# Binding a helical face of a Bacillales copper-binding protein

The chemical problem at this site is that greasy and charged groups sit side by side. The target, a four-helix bundle copper-binding protein from Bacillales, presents methionines and histidines among arginines, lysines and glutamates, so a binder has to cover nonpolar surface without stranding a charge away from water. Nothing here was measured: all structures and outcomes are computed predictions.

Target sequence: MMFPRVHKIVQECGAMCEHMASHFLCMPDARSRIHQIQLLRDCATICETLSCYIARRSVFAKAAANLCAYICEVCGNECAKFADRESQMCSRMCLKCAQECRTFAA

Starting minibinder, 69 residues: DSKEEIKEILREIIETLDDILDALRRLVNLIVKYGSPKAAHEATTEYFYIAVEFYRIKGEIEKIIEALN

The binder meets the target mainly through helix 2, which carries every mutation below. Each variant is made from, and compared with, the best design so far, called the parent sequence.

## The C-terminal half of helix 2

Note on E62L: predicted binding stays put. The binder's E62 forms a salt bridge with target R5, and leucine lies against the same arginine instead. Arginine has a hydrocarbon stem as well as a charged tip, so one kind of contact may simply pay for the other. Binder Y49 also stops packing against target E86. The parent sequence keeps E62.

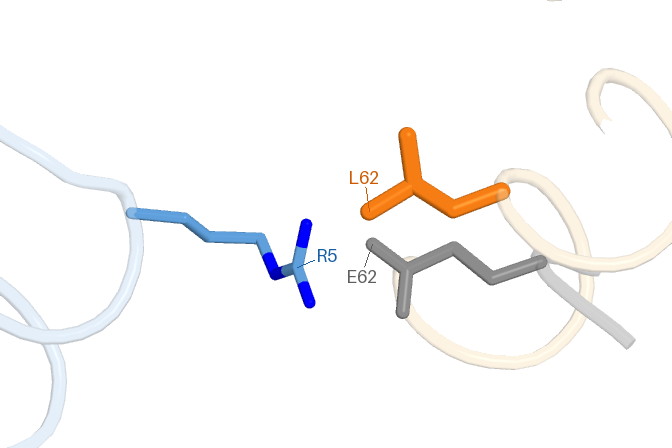
E62L beside target R5, with the old side chain in gray, the new one in orange and target residues in blue. Each close-up shows one of several predicted models, with close polar atoms joined by dashes; the description keeps to bonds found in a majority of the models.

Scoring of Y55F places it above the parent sequence in predicted binding. The tyrosine rests on target I9, E12 and M93. Phenylalanine keeps those neighbors and adds target K8, although binder Y49 again loses its packing with target E86. The hydroxyl has no hydrogen bond to the target, so removing it plausibly saves the cost of burying an unpaired polar group. Y55F is carried forward.

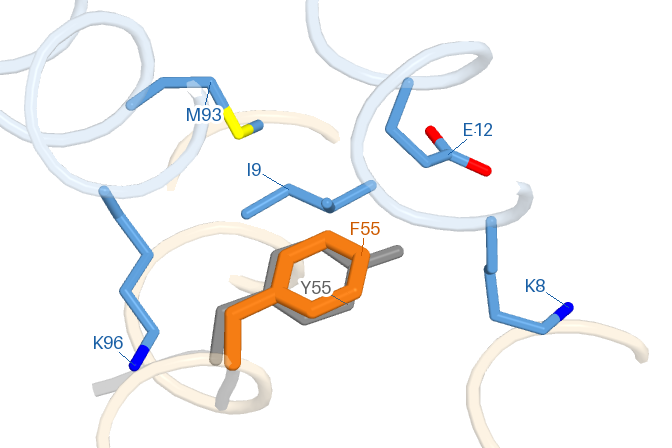
Y55F among target K8, I9, E12, M93 and K96.

## The middle of the binding face

Following Y47H, the target is predicted to be bound far worse than by the parent sequence. Binder Y47 both lies against target E12 and hydrogen-bonds to it. With histidine, the binder cannot be placed reliably, so there are no new contacts to read. Histidine can donate a hydrogen bond too, but probably lacks the reach to copy this one. Y47 stays.

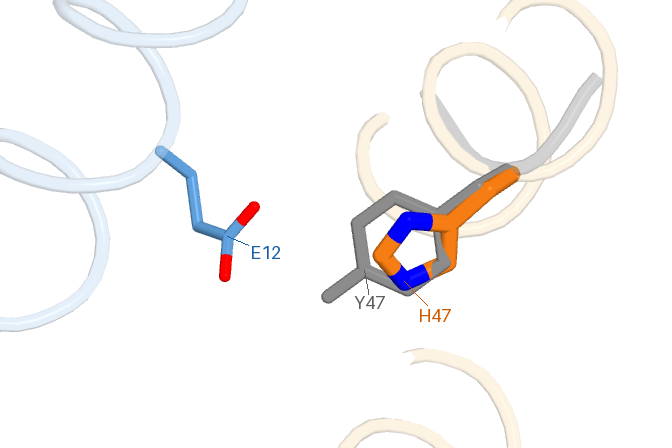
Y47H near target E12, with the variant laid onto the earlier design's pose.

Note on F48S: computed binding drops sharply. Binder F48 spans two target helices, touching A15, M16 and H19 on one and M89 on the other. The serine variant yields no trustworthy docking. A small polar side chain would presumably leave this largely nonpolar patch uncovered, and the mutation is dropped.

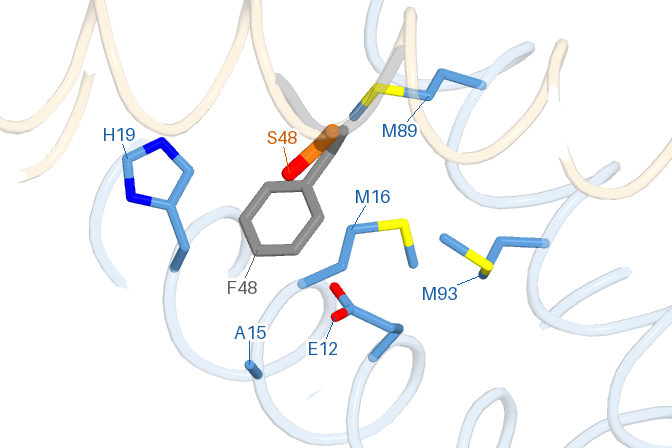
F48S laid onto the earlier design's pose, with target A15, M16, H19 and M89.

Scoring of F48I puts its predicted binding far below the parent sequence. The ring's contacts with target A15, M16, H19 and M89 again give way to an uncertain placement. Isoleucine is hydrophobic, so greasiness alone seems insufficient: a short, branched side chain cannot supply a ring's reach or flat face. F48 is retained.

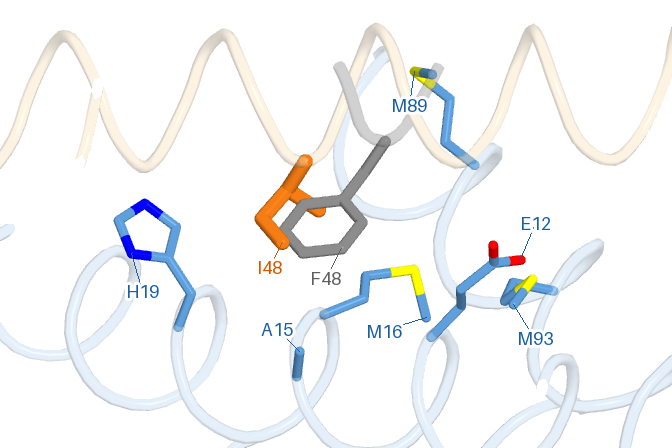
F48I with target A15, M16, H19 and M89.

## Either side of the middle

Following K58I, binding is expected to be much weaker. The binder's lysine only grazes target K8, whereas isoleucine leans on target R5. Binder D18 gains a salt bridge to R5, and binder F55 trades target K8 for K96. These contacts do not explain so large a loss, and the mutation is not kept.

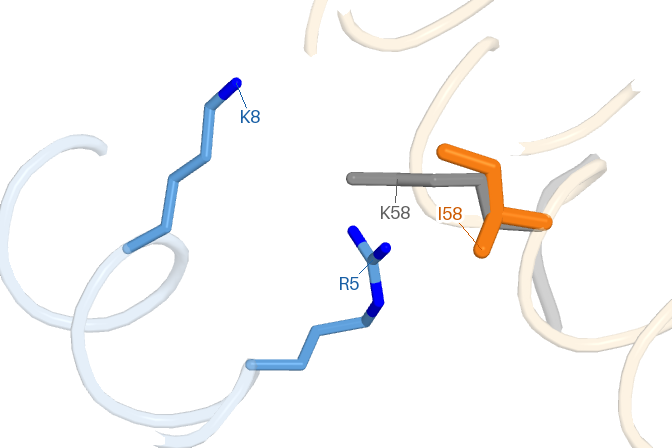
K58I beside target R5 and K8.

Note on T45H: modelled binding goes down. Binder T45 hydrogen-bonds to target H19, but the histidine bonds to target E48 in a shifted pose, and binder H41 loses its packing against H19. The larger side chain may not fit the original arrangement, and a new hydrogen bond need not repay moving the binder. T45 stays.

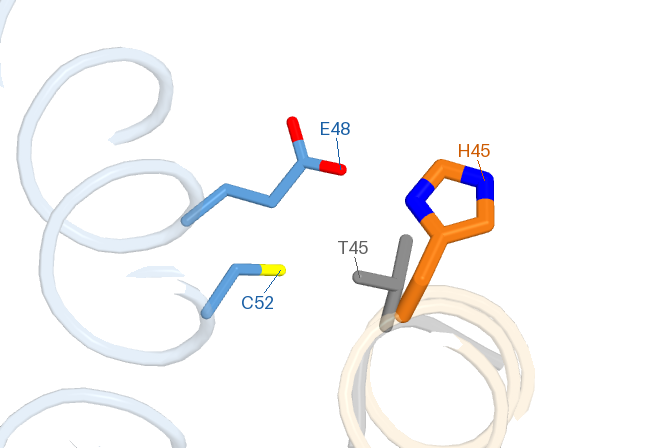
T45H near target E48 and C52, with the old binder laid onto the new pose.

Scoring of Y49F predicts better binding than the parent sequence. The tyrosine lies against target R85 and M89 and hydrogen-bonds to the backbone of target E86. Phenylalanine gives up that bond and packs against R85, E86 and M89. An interface hydrogen bond often just replaces one to water, so a snug nonpolar ring may be worth more here. Y49F joins Y55F.

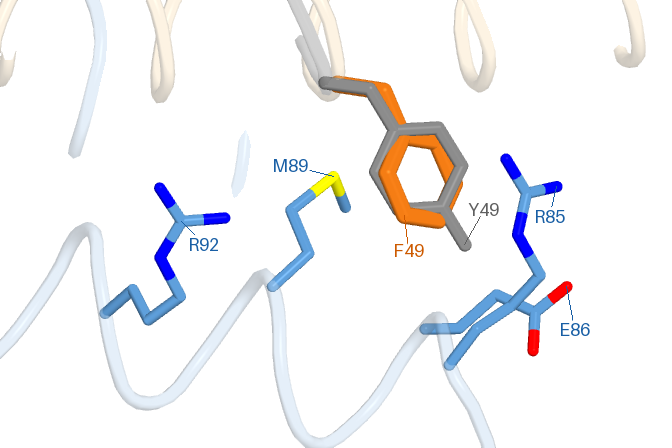
Y49F among target R85, E86, M89 and R92.

Following F48I on this updated parent sequence, predicted binding is again far worse. Where phenylalanine covers target A15, M16, H19 and M89, isoleucine leaves the binder without a dependable position. The change next door evidently does not make this ring dispensable, so F48 remains.

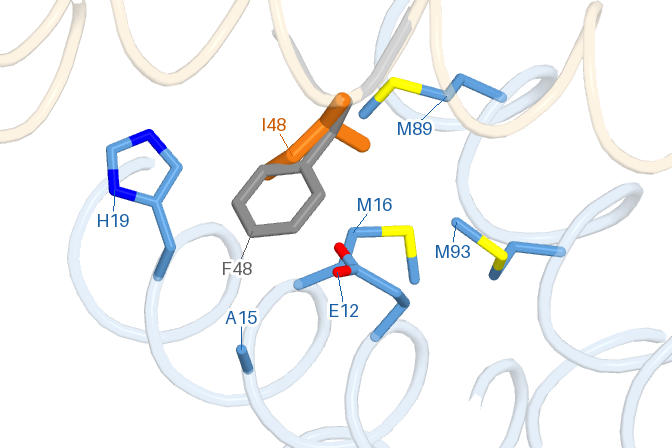
F48I laid onto the earlier design's pose, near target A15, M16, H19 and M89.

Note on K58Q: predicted binding goes up. In place of lysine's glancing contact with target K8, glutamine hydrogen-bonds to target R5. Binder D18, on helix 1, gains a salt bridge to R5, and binder F55 reaches target K96. Meanwhile binder E62 stops packing on R5, and target R92 loses both its salt bridge with binder E53 and its like-charge encounter with binder R56.

K58I also removes the positive charge and gains the same D18 and F55 contacts, so those changes alone cannot account for the improvement. The likelier difference is that an amide can pair with the arginine's polar groups, which isoleucine cannot. K58Q is carried forward.

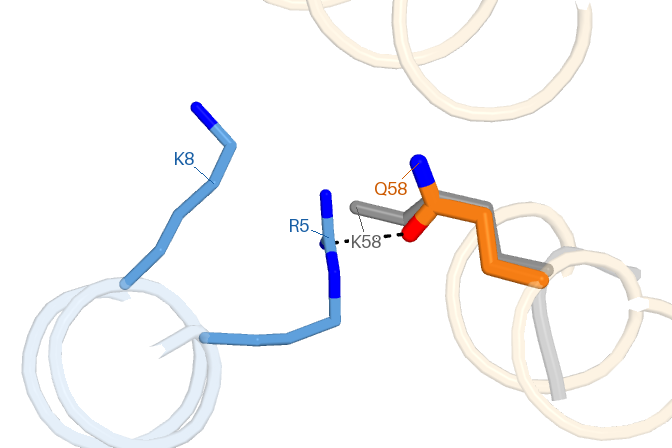
K58Q beside target R5 and K8.

## Around target H19, R85 and M89

Scoring of T45V leaves predicted binding about level with the parent sequence. Valine gives up the hydrogen bond to target H19 and touches target M89. Binder H41 and F48 both stop packing on H19; H41 swaps its hydrogen bond from target H23 to E86, and F48 picks up target M93. These trades seem to cancel. Since valine is nearly threonine's shape, the comparison with T45H suggests that size matters more here than the hydroxyl. The parent sequence keeps T45.

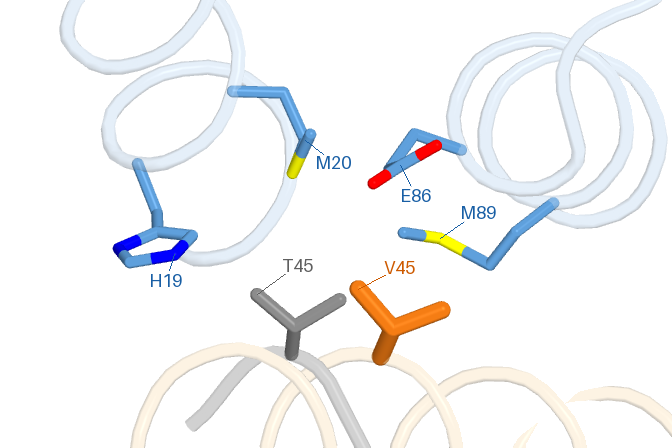
T45V among target H19, M20, E86 and M89.

Following E46M, the target is expected to be held far more weakly. Binder E46 forms a salt bridge with target R85, while methionine finds no lasting partner. Binder E53 regains its bridge to target R92 without rescuing the variant. The charge pair at R85 therefore looks important, perhaps because it steadies an arginine on which binder F49 also rests. E46 stays.

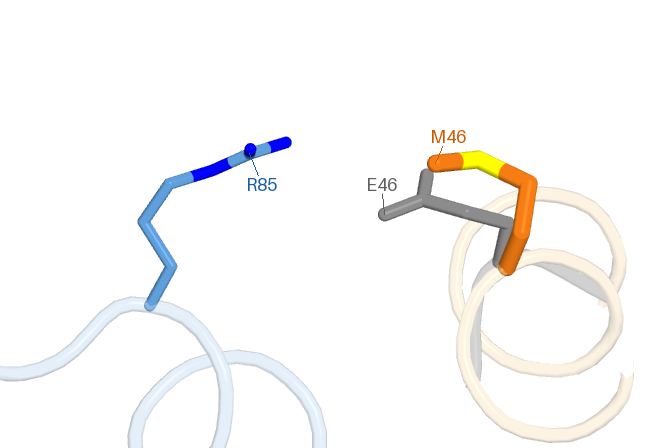
E46M beside target R85.

Note on F49W: computed binding falls steeply. Phenylalanine contacts target R85, E86 and M89, whereas tryptophan leaves E86 and spreads onto target Q88 and R92. At the same time, binder H41, T45 and F48 all lose contacts with target H19. The bigger ring probably levers that stretch of helix away, so F49 is kept.

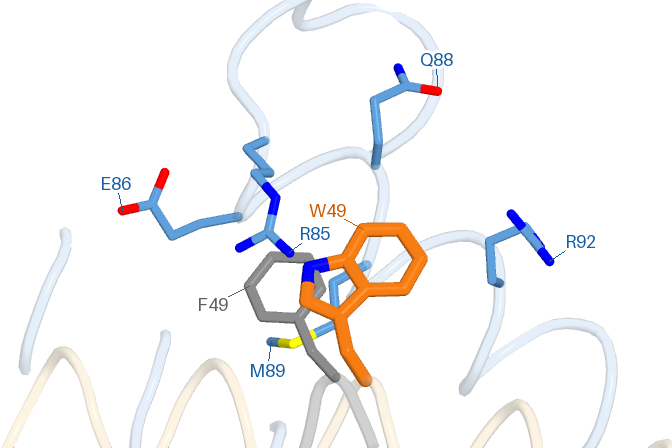
F49W among target R85, E86, Q88, M89 and R92.

## Around target E12 and R92

Scoring of F55K places its modelled binding far below the parent sequence. The ring covers target I9, E12, M93 and K96. Lysine keeps E12 and M93 and even forms a salt bridge with E12, but lets go of I9 and K96. Binder D18 also loses its bridge to target R5 and its packing on target K8, while binder R25 is no longer close to the like charge of K8. Taken with Y55F, this suggests a spot that prefers a nonpolar ring to polar groups, even a paired charge. F55 remains.

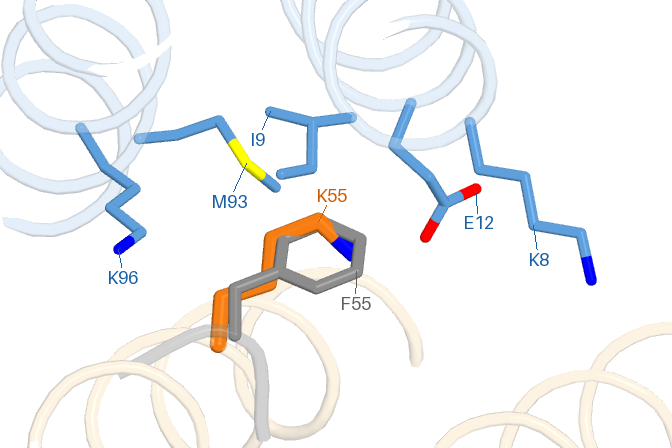
F55K among target K8, I9, E12, M93 and K96.

Following R56Y, the target is predicted to be bound better than by the parent sequence. The binder's arginine has no consistent contact with the target. Tyrosine lies against target R92 and K96 and hydrogen-bonds to the backbone of R92, and the salt bridge from binder E53 to R92 returns. A neutral ring can plausibly use the long stems of these basic residues where another positive charge would be repelled. R56Y is carried forward.

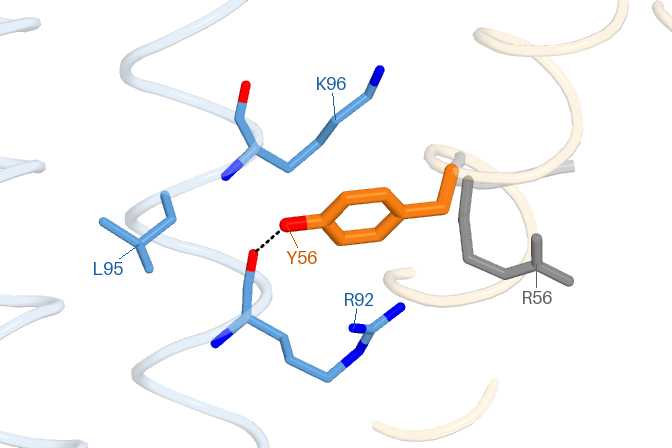
R56Y beside target R92, L95 and K96.

Note on Y47D: predicted binding goes down a long way. The hydrogen bond and packing with target E12 vanish, and aspartate makes no stable contact in their place. Target M89 also loses binder F48 and touches binder E53. A carboxylate may be repelled by E12, but histidine fares badly too, so the shared cause is probably the loss of tyrosine's long ring and hydroxyl. Y47 stays.

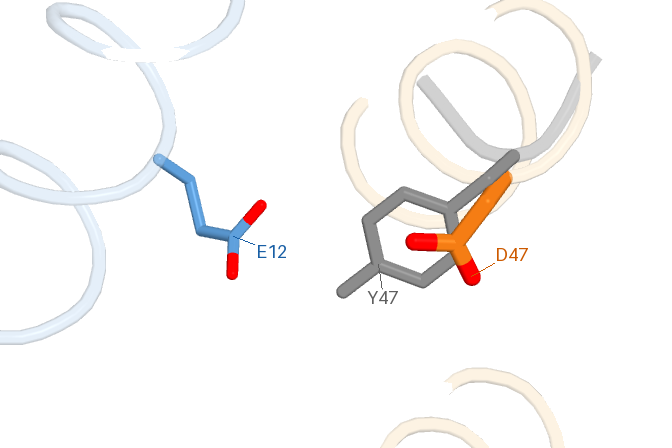
Y47D beside target E12.

Scoring of E53R puts it below the parent sequence in predicted binding. The binder's glutamate forms a salt bridge with target R92, and the mutation sets a positive charge beside that arginine. Because K58Q improves while losing the same bridge, the added repulsion may matter as much as the missing attraction. E53 is retained.

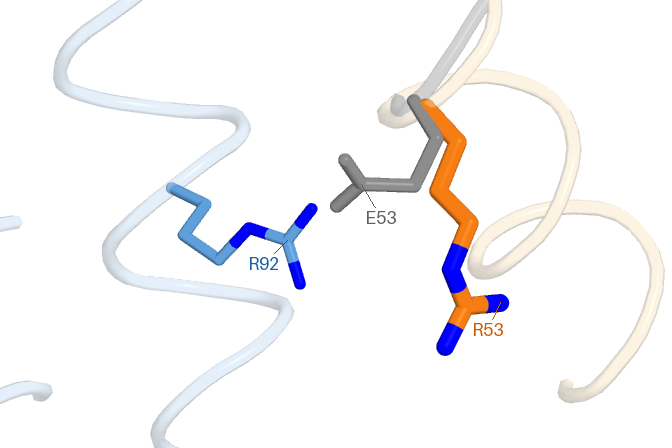
E53R beside target R92.

## The interface as a whole

The best design combines Y49F, F55 from the Y55F mutation, R56Y and K58Q. Its predicted binding is far better than that of the start, and its interface is modelled with confidence.

Final sequence: DSKEEIKEILREIIETLDDILDALRRLVNLIVKYGSPKAAHEATTEYFFIAVEFFYIQGEIEKIIEALN

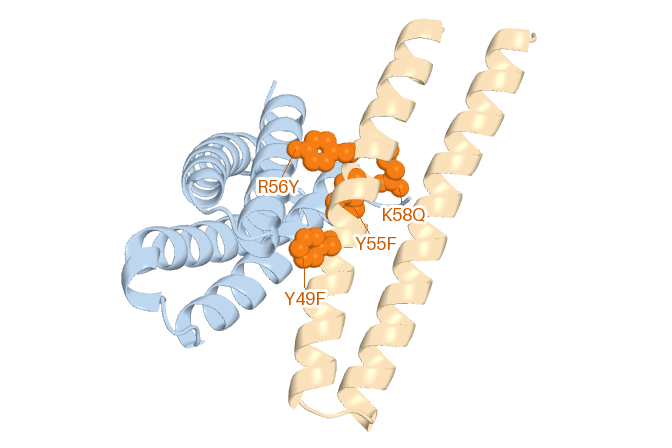
The final complex, with the target in pale blue, the binder in pale orange and side chains that differ from the start as orange spheres.

The predictions favor a strip of aromatic rings along binder helix 2. Phenylalanine suits position 48 over target A15, M16, H19 and M89, position 49 against target R85, E86 and M89, and position 55 over target I9 and M93. Tyrosine suits position 47, bonding to target E12, and position 56, bonding to the backbone of target R92.

Around that strip, they favor polar partners for the target's arginines: binder E46 for R85, E53 for R92 and Q58 for R5. Helix 1 adds salt bridges from D18, D22 and R25, though no variant tests them directly. Binder position 62 tolerates leucine, and position 45 accepts threonine or valine.

The binder changes to avoid, by these predictions, are shrinking the side chain at 47 or 48, adding bulk at 45 or 49, placing a positive charge at 53, 55 or 56, and swapping the polar side chain at 46 or 58 for a greasy one.